# A minibinder against a DRBM domain-containing protein from Coniophora puteana

A lone arginine marked one end of the site on this target, a DRBM domain-containing protein from Coniophora puteana. From there the surface ran across a helix to a stretch rich in glycine, alanine and serine, where small side chains leave the backbone accessible.

Target sequence: MAEKKLPLHQAQNTGMPNGQHNKMDLNNFLQSLPNGSLLKASGASWGMAEKGPDHDRIWRATLTIAGRTWHGEARTKRDAEDVAAAEALAALKNQ

Starting binder, 77 residues: SSIYVEGLSDAELENVIASLRDVITNTATSIYEKETGADGDGDADPDDIALLKQQLQNPQEQLQYQQDLLRRRRAAA

The two are predicted to dock like this:
């Protein structure tokens, strides 16, 4: 059914932490859409906010695409963004 | 609520274009802050910067596409 697909540039980028694969996949997904599609046309907008006390801070990333928003929280900005990207990918690939 | 930008009014298309400009500006600012260390994160990873630069390709192409679409509409009006 599905063929195995490995992006060559991604395979060459072996230093990529686990927390960025969903952001890269989201970018690739949006780039695969037709030029006129609203999802591609609106682009992905990112916001970031810090939460929590001084020694236990949490980051909250907000991802907006075509008026829809997803959120991710984690101890790093990178991981927070990747959580939000995973949520968006799941939603967008289902419709 | 159109699936394609060609179905948007001029005002709706202007809003999408403005949103794209914000995306490009915010991404470029993030790249600058990571390259200079101004984000306060001290551990700028070259792979993070490369990903952000890759993320600019689609919005820049889309901005050009949509500005051209709006220009053509106004020329036909």
């Amino acid at each position: 059914m599905a063929e195995k697909k490995l992006p060559l540039h991604q395979a060459q980028n072996t230093g990529m932490p686990n927390g960025q694969h969903n952001k890269m996949d989201l970018n690739n997904f949006l780039q695969s859409l037709p030029n006129g599609s609203l999802l591609k046309a609106s682009g992905a907008s990112w916001g970031m906010a810090e939460k929590g006390p001084d020694h236990d801070r949490i980051w909250r990333a907000t991802l907006t695409i075509a008026g829809r928003t997803w959120h991710g929280e984690a101890r790093t900005k990178r991981d927070a963004e990747d959580v939000a990207a995973a949520e968006a990918l799941a939603a967008l690939k289902n419709q | 609520s159109s699936i394609y930008v060609e179905g948007l009014s001029d005002a709706e298309l202007e809003n999408v274009i403005a949103s794209l400009r914000d995306v490009i500006t915010n991404t470029a600012t993030s790249i600058y802050e990571k390259e200079t260390g101004a984000d306060g994160d001290g551990d700028a990873d070259p792979d993070d910067i490369a990903l952000l630069k890759q993320q600019l390709q689609n919005p820049q192409e889309q901005l050009q596409y949509q500005q051209d679409l709006l220009r053509r509409r106004r020329a036909a009006a």

All structures and outcomes here were computed rather than measured, with each swap judged by how a model rated the predicted interface.

At the start, the binder's N-terminal loop lay along target G36, S37 and L38, and its first helix rested on target A41, A44 and S45. Binder D45 and D48 paired with the arginine, R78, and the second helix continued past target M24 and N27 to N35 and K40. Each variant was made from the template, meaning the best design up to that point, and compared with it.

## The acidic patch near target R78

The swap D48E was predicted to be very harmful. In the second helix, the aspartate had formed a salt bridge with target R78 and a hydrogen bond to Q20. With glutamate, the model could not place the binder reliably. Since the charge was unchanged, the extra length or flexibility was probably at fault.

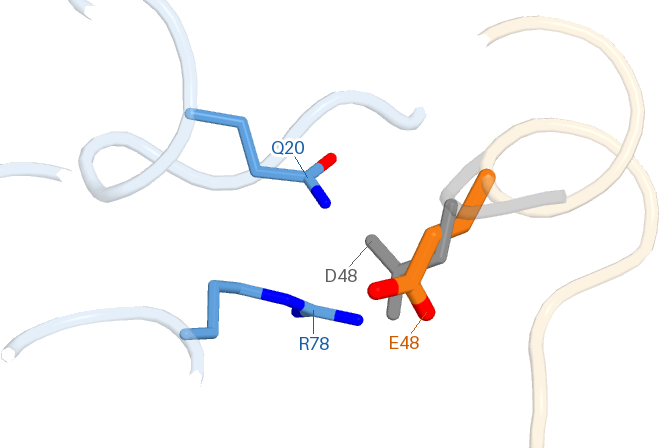
Binder D48E overlaid on the template's pose, with the old side chain in gray, the new one in orange, and target Q20 and R78 in blue. Throughout, dashed lines are the polar contacts of just the one model drawn; some don't hold up in repeat predictions, and the text doesn't count them.

Next door, D47A made a far poorer predicted binder. The aspartate had only brushed target Q20, so its contacts do not explain why the variant had no dependable pose.

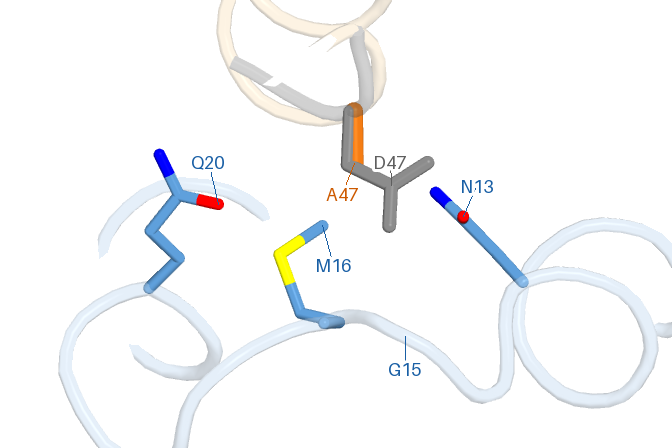
Binder D47A overlaid on the template's pose, near target N13, G15, M16 and Q20.

## The stretch from target L38 to S45

L8E was predicted to destabilize the complex severely. This leucine in the N-terminal loop had grazed target L38, and with glutamate the binder's placement became uncertain. So light a contact explains little, though the leucine may have helped organize the binder's own loop.

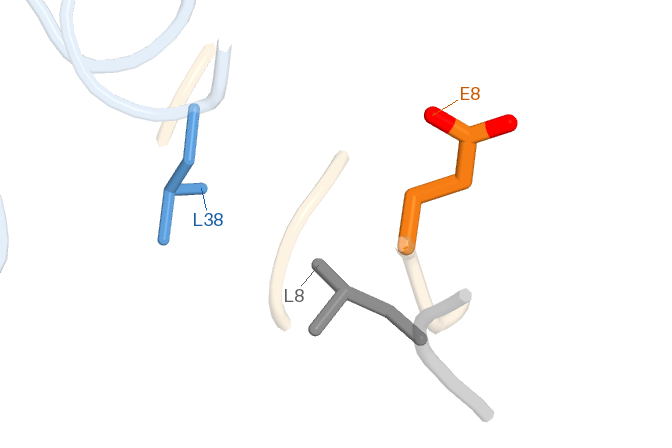
Binder L8E beside target L38.

For V23R, in the first helix, the predicted effect was negative. Valine had sat against target A44 and S45, whereas arginine only skimmed them and S42. Binder V5 gained contact with target L38 and binder N58 with target Q31, but binder Q66 lost its hydrogen bond to the target A41 backbone. A long, charged side chain seemed a poor match for these small, neutral residues.

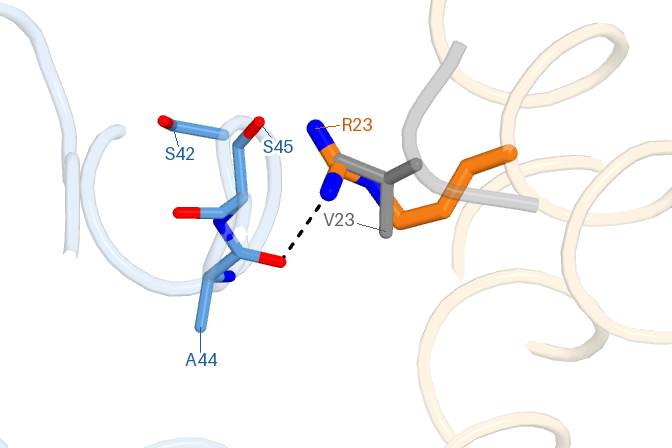
Binder V23R facing target S42, A44 and S45.

## The face of the second helix

With Q55W/Q62R, the design was much less likely to bind, by the model. Binder Q55 had leaned on target N27, while binder Q62 had hydrogen-bonded to the side chain and backbone of target N35 and lain against K40 and A41. No trustworthy pose remained. Added bulk or lost hydrogen bonding could have been responsible, and neither swap could be singled out.

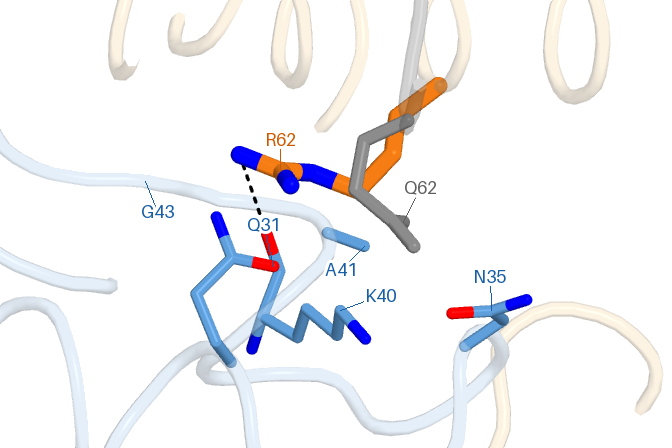
Binder Q62R among target Q31, N35, K40, A41 and G43.

D48Y/N58L was predicted to stabilize the complex and became the template. Tyrosine gave up the aspartate's bonds to target Q20 and R78, instead lying against R78 and hydrogen-bonding to E81. Leucine lost the asparagine's hydrogen bond to the target K40 backbone but nestled among L30, Q31 and K40.

Elsewhere, binder V16 and Q66 gained packing against target A41, binder Q55 bonded to the target K23 backbone, and binder Q54 let go of target N28. Aromatic rings pair well with arginine, and leucine suits the carbon stems of lysine and glutamine, so either swap might have supplied the gain.

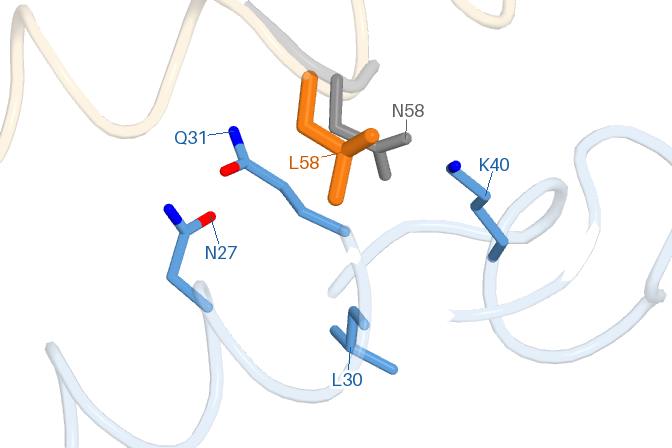
Binder N58L with target N27, L30, Q31 and K40.

On that template, Y48E had a strongly negative predicted effect. The ring's contacts with target R78 and E81 gave way to a carboxylate close to E81. The binder shifted, and its Q55 lost the bond to the target K23 backbone. Repulsion plausibly contributed, and a glutamate reaching toward E81 might also account for D48E.

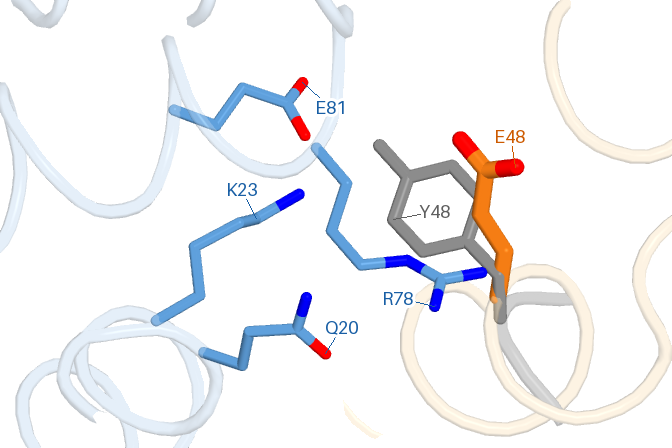
Binder Y48E amid target Q20, K23, R78 and E81.

The pair L8V/L58H was predicted to be highly harmful. Binder L8 had been only a marginal neighbor of target L38, while binder L58 had fitted against target L30, Q31 and K40. The model now found no convincing arrangement. A polar ring may have suited the leucine's niche poorly, but position 8 had already proved sensitive, so the cause stayed open.

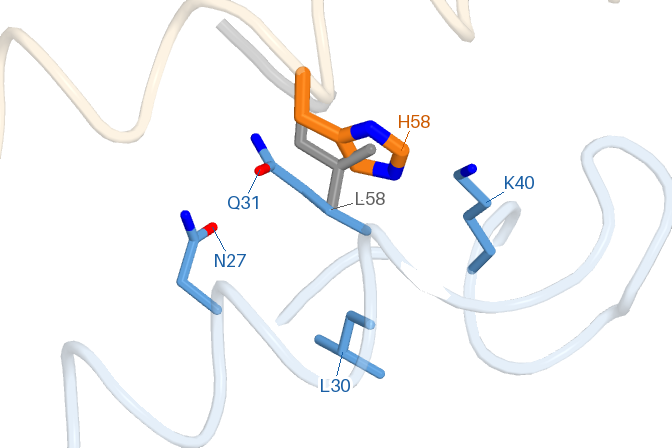
Binder L58H superposed on the template's pose, with target N27, L30, Q31 and K40.

Y48Q left the design far less likely to bind, by the model. Tyrosine's hold on target R78 and E81 was replaced by no reliable pose at all. Glutamine is neutral, so charge repulsion could not be the whole story at this position.

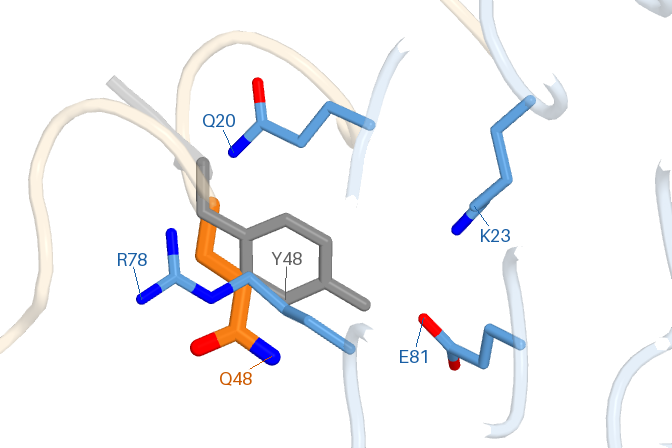
Binder Y48Q superposed on the template's pose, with target Q20, K23, R78 and E81.

## Around target G36 and G43

V5D was predicted to destabilize the complex greatly. Valine had made a backbone-to-backbone hydrogen bond with target G36 while resting against G36 and L38, and the variant could not be docked with any certainty. Aspartate has the same backbone groups, which suggests that the trouble lay in putting a charge where a nonpolar side chain had been sheltered.

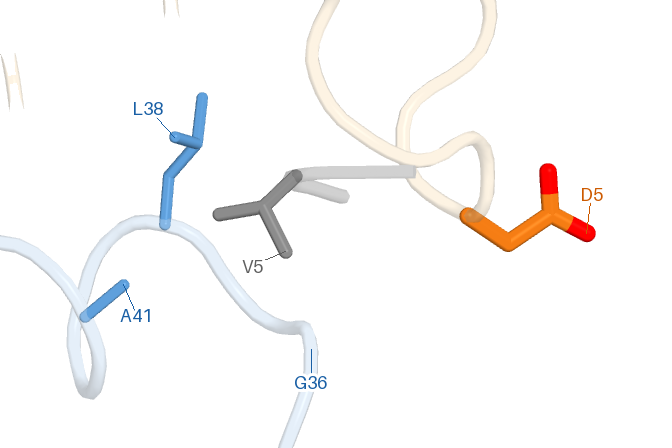
Binder V5D laid over the template's pose, near target G36, L38 and A41.

P59N gave a better predicted binder and was carried forward. The proline, in the second helix, had made no consistent contact, and asparagine just reached target G43. Binder L51 picked up target K23 and binder Y65 picked up target G36, while binder V16 left target A41 and binder Q55 lost its bond to the target K23 backbone. Proline lacks the amide hydrogen that helices use, so removing it may have let this one settle differently.

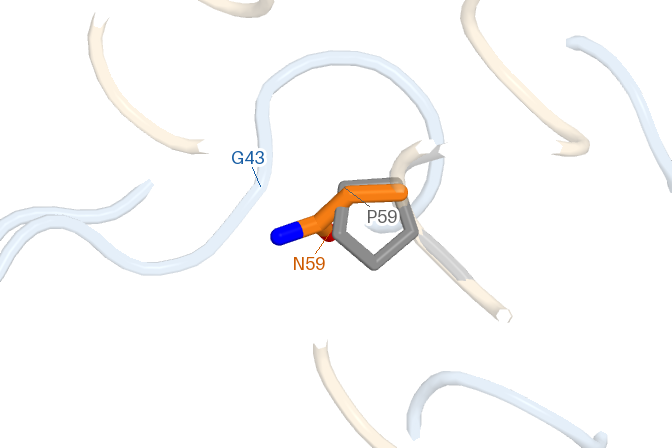
Binder P59N next to target G43.

Farther along that helix, Q66L was predicted to be harmful. Glutamine had hydrogen-bonded to the backbone of target A41, whereas leucine could only rest against that residue. Binder V5 gained contact with target L38, and binder Q55 lost target N27. The A41 backbone apparently favored a polar partner.

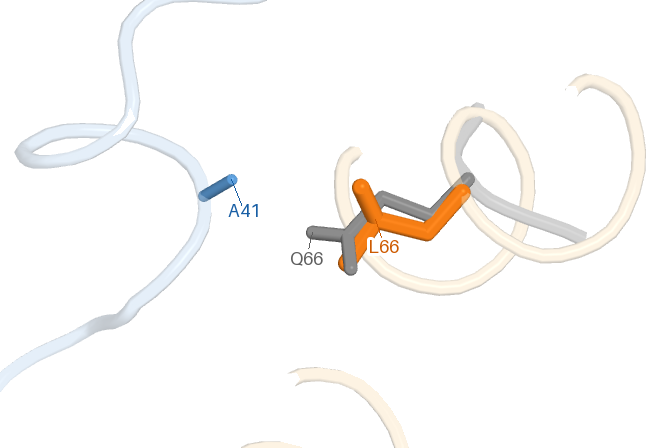
Binder Q66L beside target A41.

The predicted effect of V5H/D43W was sharply negative. Binder V5 had been bonded to and seated on target G36, while binder D43, in the loop between the helices, had scarcely met target R78. The variant's position was poorly defined. V5D makes the histidine a suspect, but the bulky tryptophan was never tested alone.

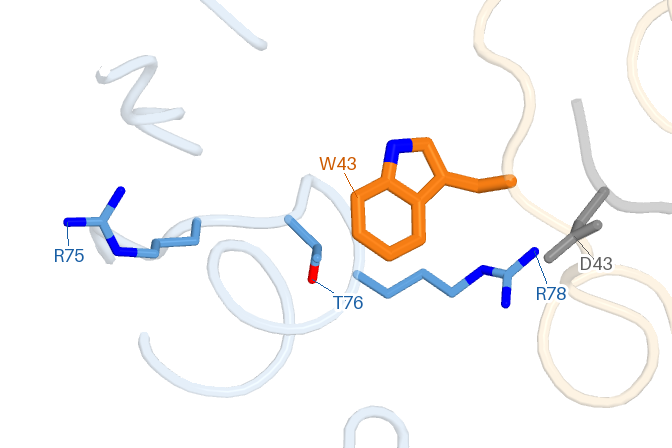
Binder D43W laid over the template's pose, near target R75, T76 and R78.

V23I was predicted to be helpful and joined the template. Isoleucine kept valine's contacts with target A44 and S45 and extended them to G43, while binder Q62 gained a hydrogen bond to the target G36 backbone. Unlike arginine, a slightly larger branched hydrocarbon seemed to fill the space over these small residues.

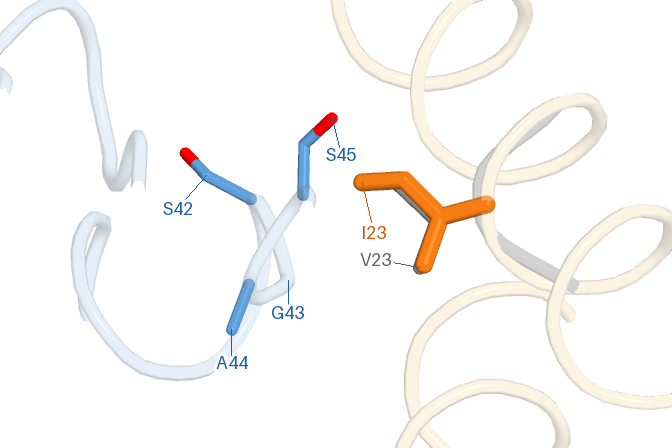
Binder V23I facing target S42, G43, A44 and S45.

Y4K produced a much poorer predicted binder. Tyrosine had covered target P34, G36 and S37, of which lysine retained only G36. Binder I3 and V5 gained packing against target L38, but binder Q62 lost its bond to the target G36 backbone. A broad ring probably covered this turn in a way that a thin, charged chain could not.

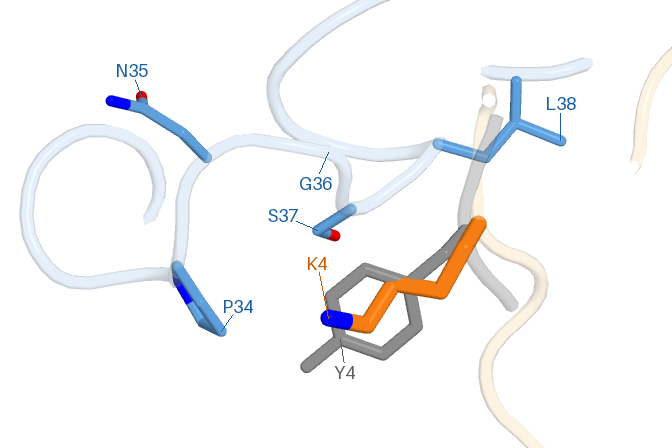
Binder Y4K along target P34, N35, G36, S37 and L38.

## The flanks of the interface

D47N was predicted to be harmless but brought no gain, so the template stood. Asparagine, like aspartate, made only glancing contact with target Q20. Taken with D47A, this suggested that a short polar side chain mattered more than the charge, perhaps to support the start of the second helix.

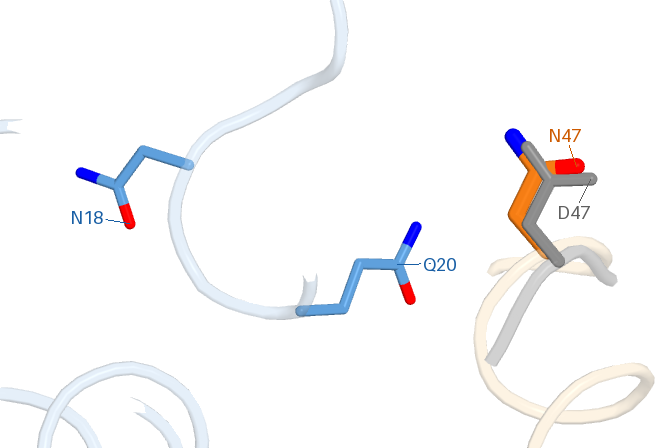
Binder D47N near target N18 and Q20.

By the model, V5N made binding far less likely. Asparagine preserved valine's backbone bond and packing with target G36, and the losses appeared around it. Binder Y4 came off target S37, and binder Q62 and Q66 lost their bonds to the backbones of target G36 and A41, although binder V16 regained target A41. As with V5D, a polar side chain may have unsettled an arrangement that valine supported.

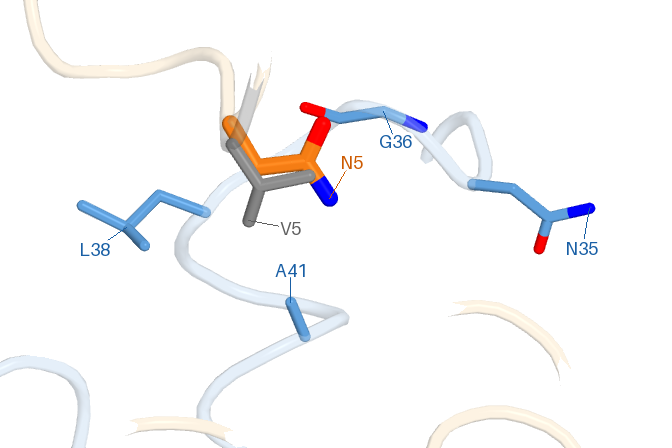
Binder V5N with target N35, G36, L38 and A41.

The predicted effect of D43Q was about neutral, and the swap was not kept. Aspartate had been at the fringe of target R78, and glutamine found no lasting partner. This loop charge appeared dispensable.

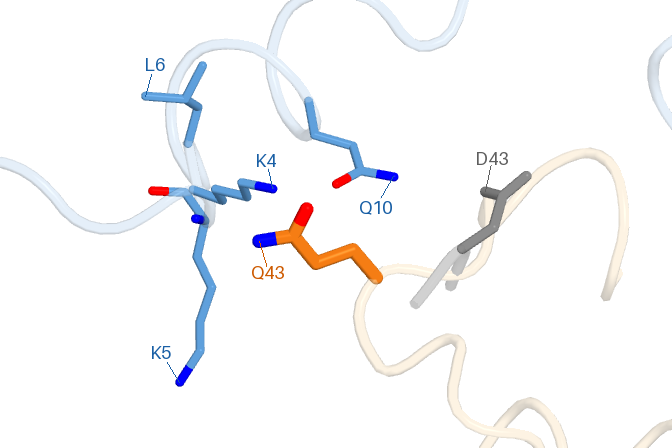
Binder D43Q, with the template laid onto the variant's pose, shown with target K4, K5, L6 and Q10.

Y48V left the design about as likely to bind, by the model, and tyrosine stayed. By then the ring lay against target Q20 and R78 and hydrogen-bonded to K23 and E81. Valine hardly reached target Q20 and R78, binder Q55 lost target N27, and binder Q62 lost its bond to the target G36 backbone. The contacts do not explain this tolerance, which cautions against treating tyrosine's hydrogen bonds as essential.

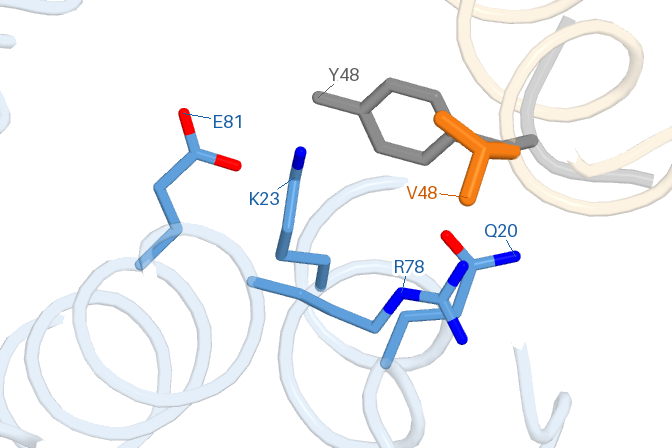
Binder Y48V amid target Q20, K23, R78 and E81.

## The whole interface

The best design carried V23I/D48Y/N58L/P59N. It was a far better predicted binder than the start, with a confidently modelled interface.

Final sequence: SSIYVEGLSDAELENVIASLRDIITNTATSIYEKETGADGDGDADPDYIALLKQQLQLNQEQLQYQQDLLRRRRAAA

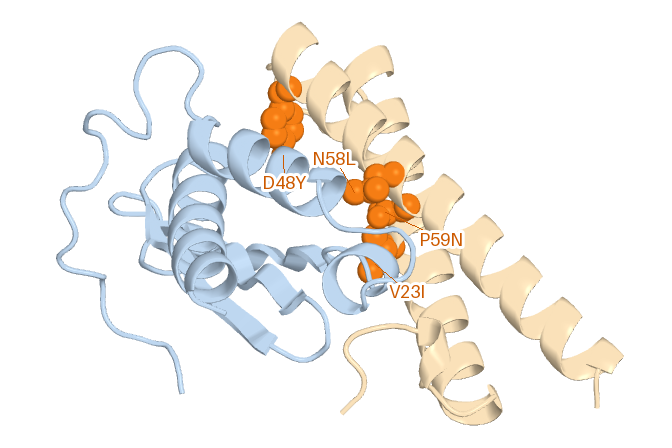
The final complex, with the target in pale blue, the binder in pale orange, and the side chains of V23I/D48Y/N58L/P59N as orange spheres.

Along target P34 to S45, the predictions favored nonpolar cover combined with hydrogen bonds to the backbone. That meant backbone pairing through binder I3 and V5, an aromatic ring at 4, valine at 5, isoleucine at 23 and a hydrogen-bonding glutamine at 66. Binder Q62 and Y65 also engaged this stretch, while binder L51, Q55 and L58 lined the target helix, though none of these was tested alone.

Near target R78, binder D45 kept its salt bridge, and the predictions favored tyrosine or valine at binder position 48 over glutamate or glutamine. They also preferred aspartate or asparagine to alanine at 47, and asparagine to proline at 59. The other changes to avoid, by the model, were polar side chains at 5 and the charged ones tried at 4, 8 and 23.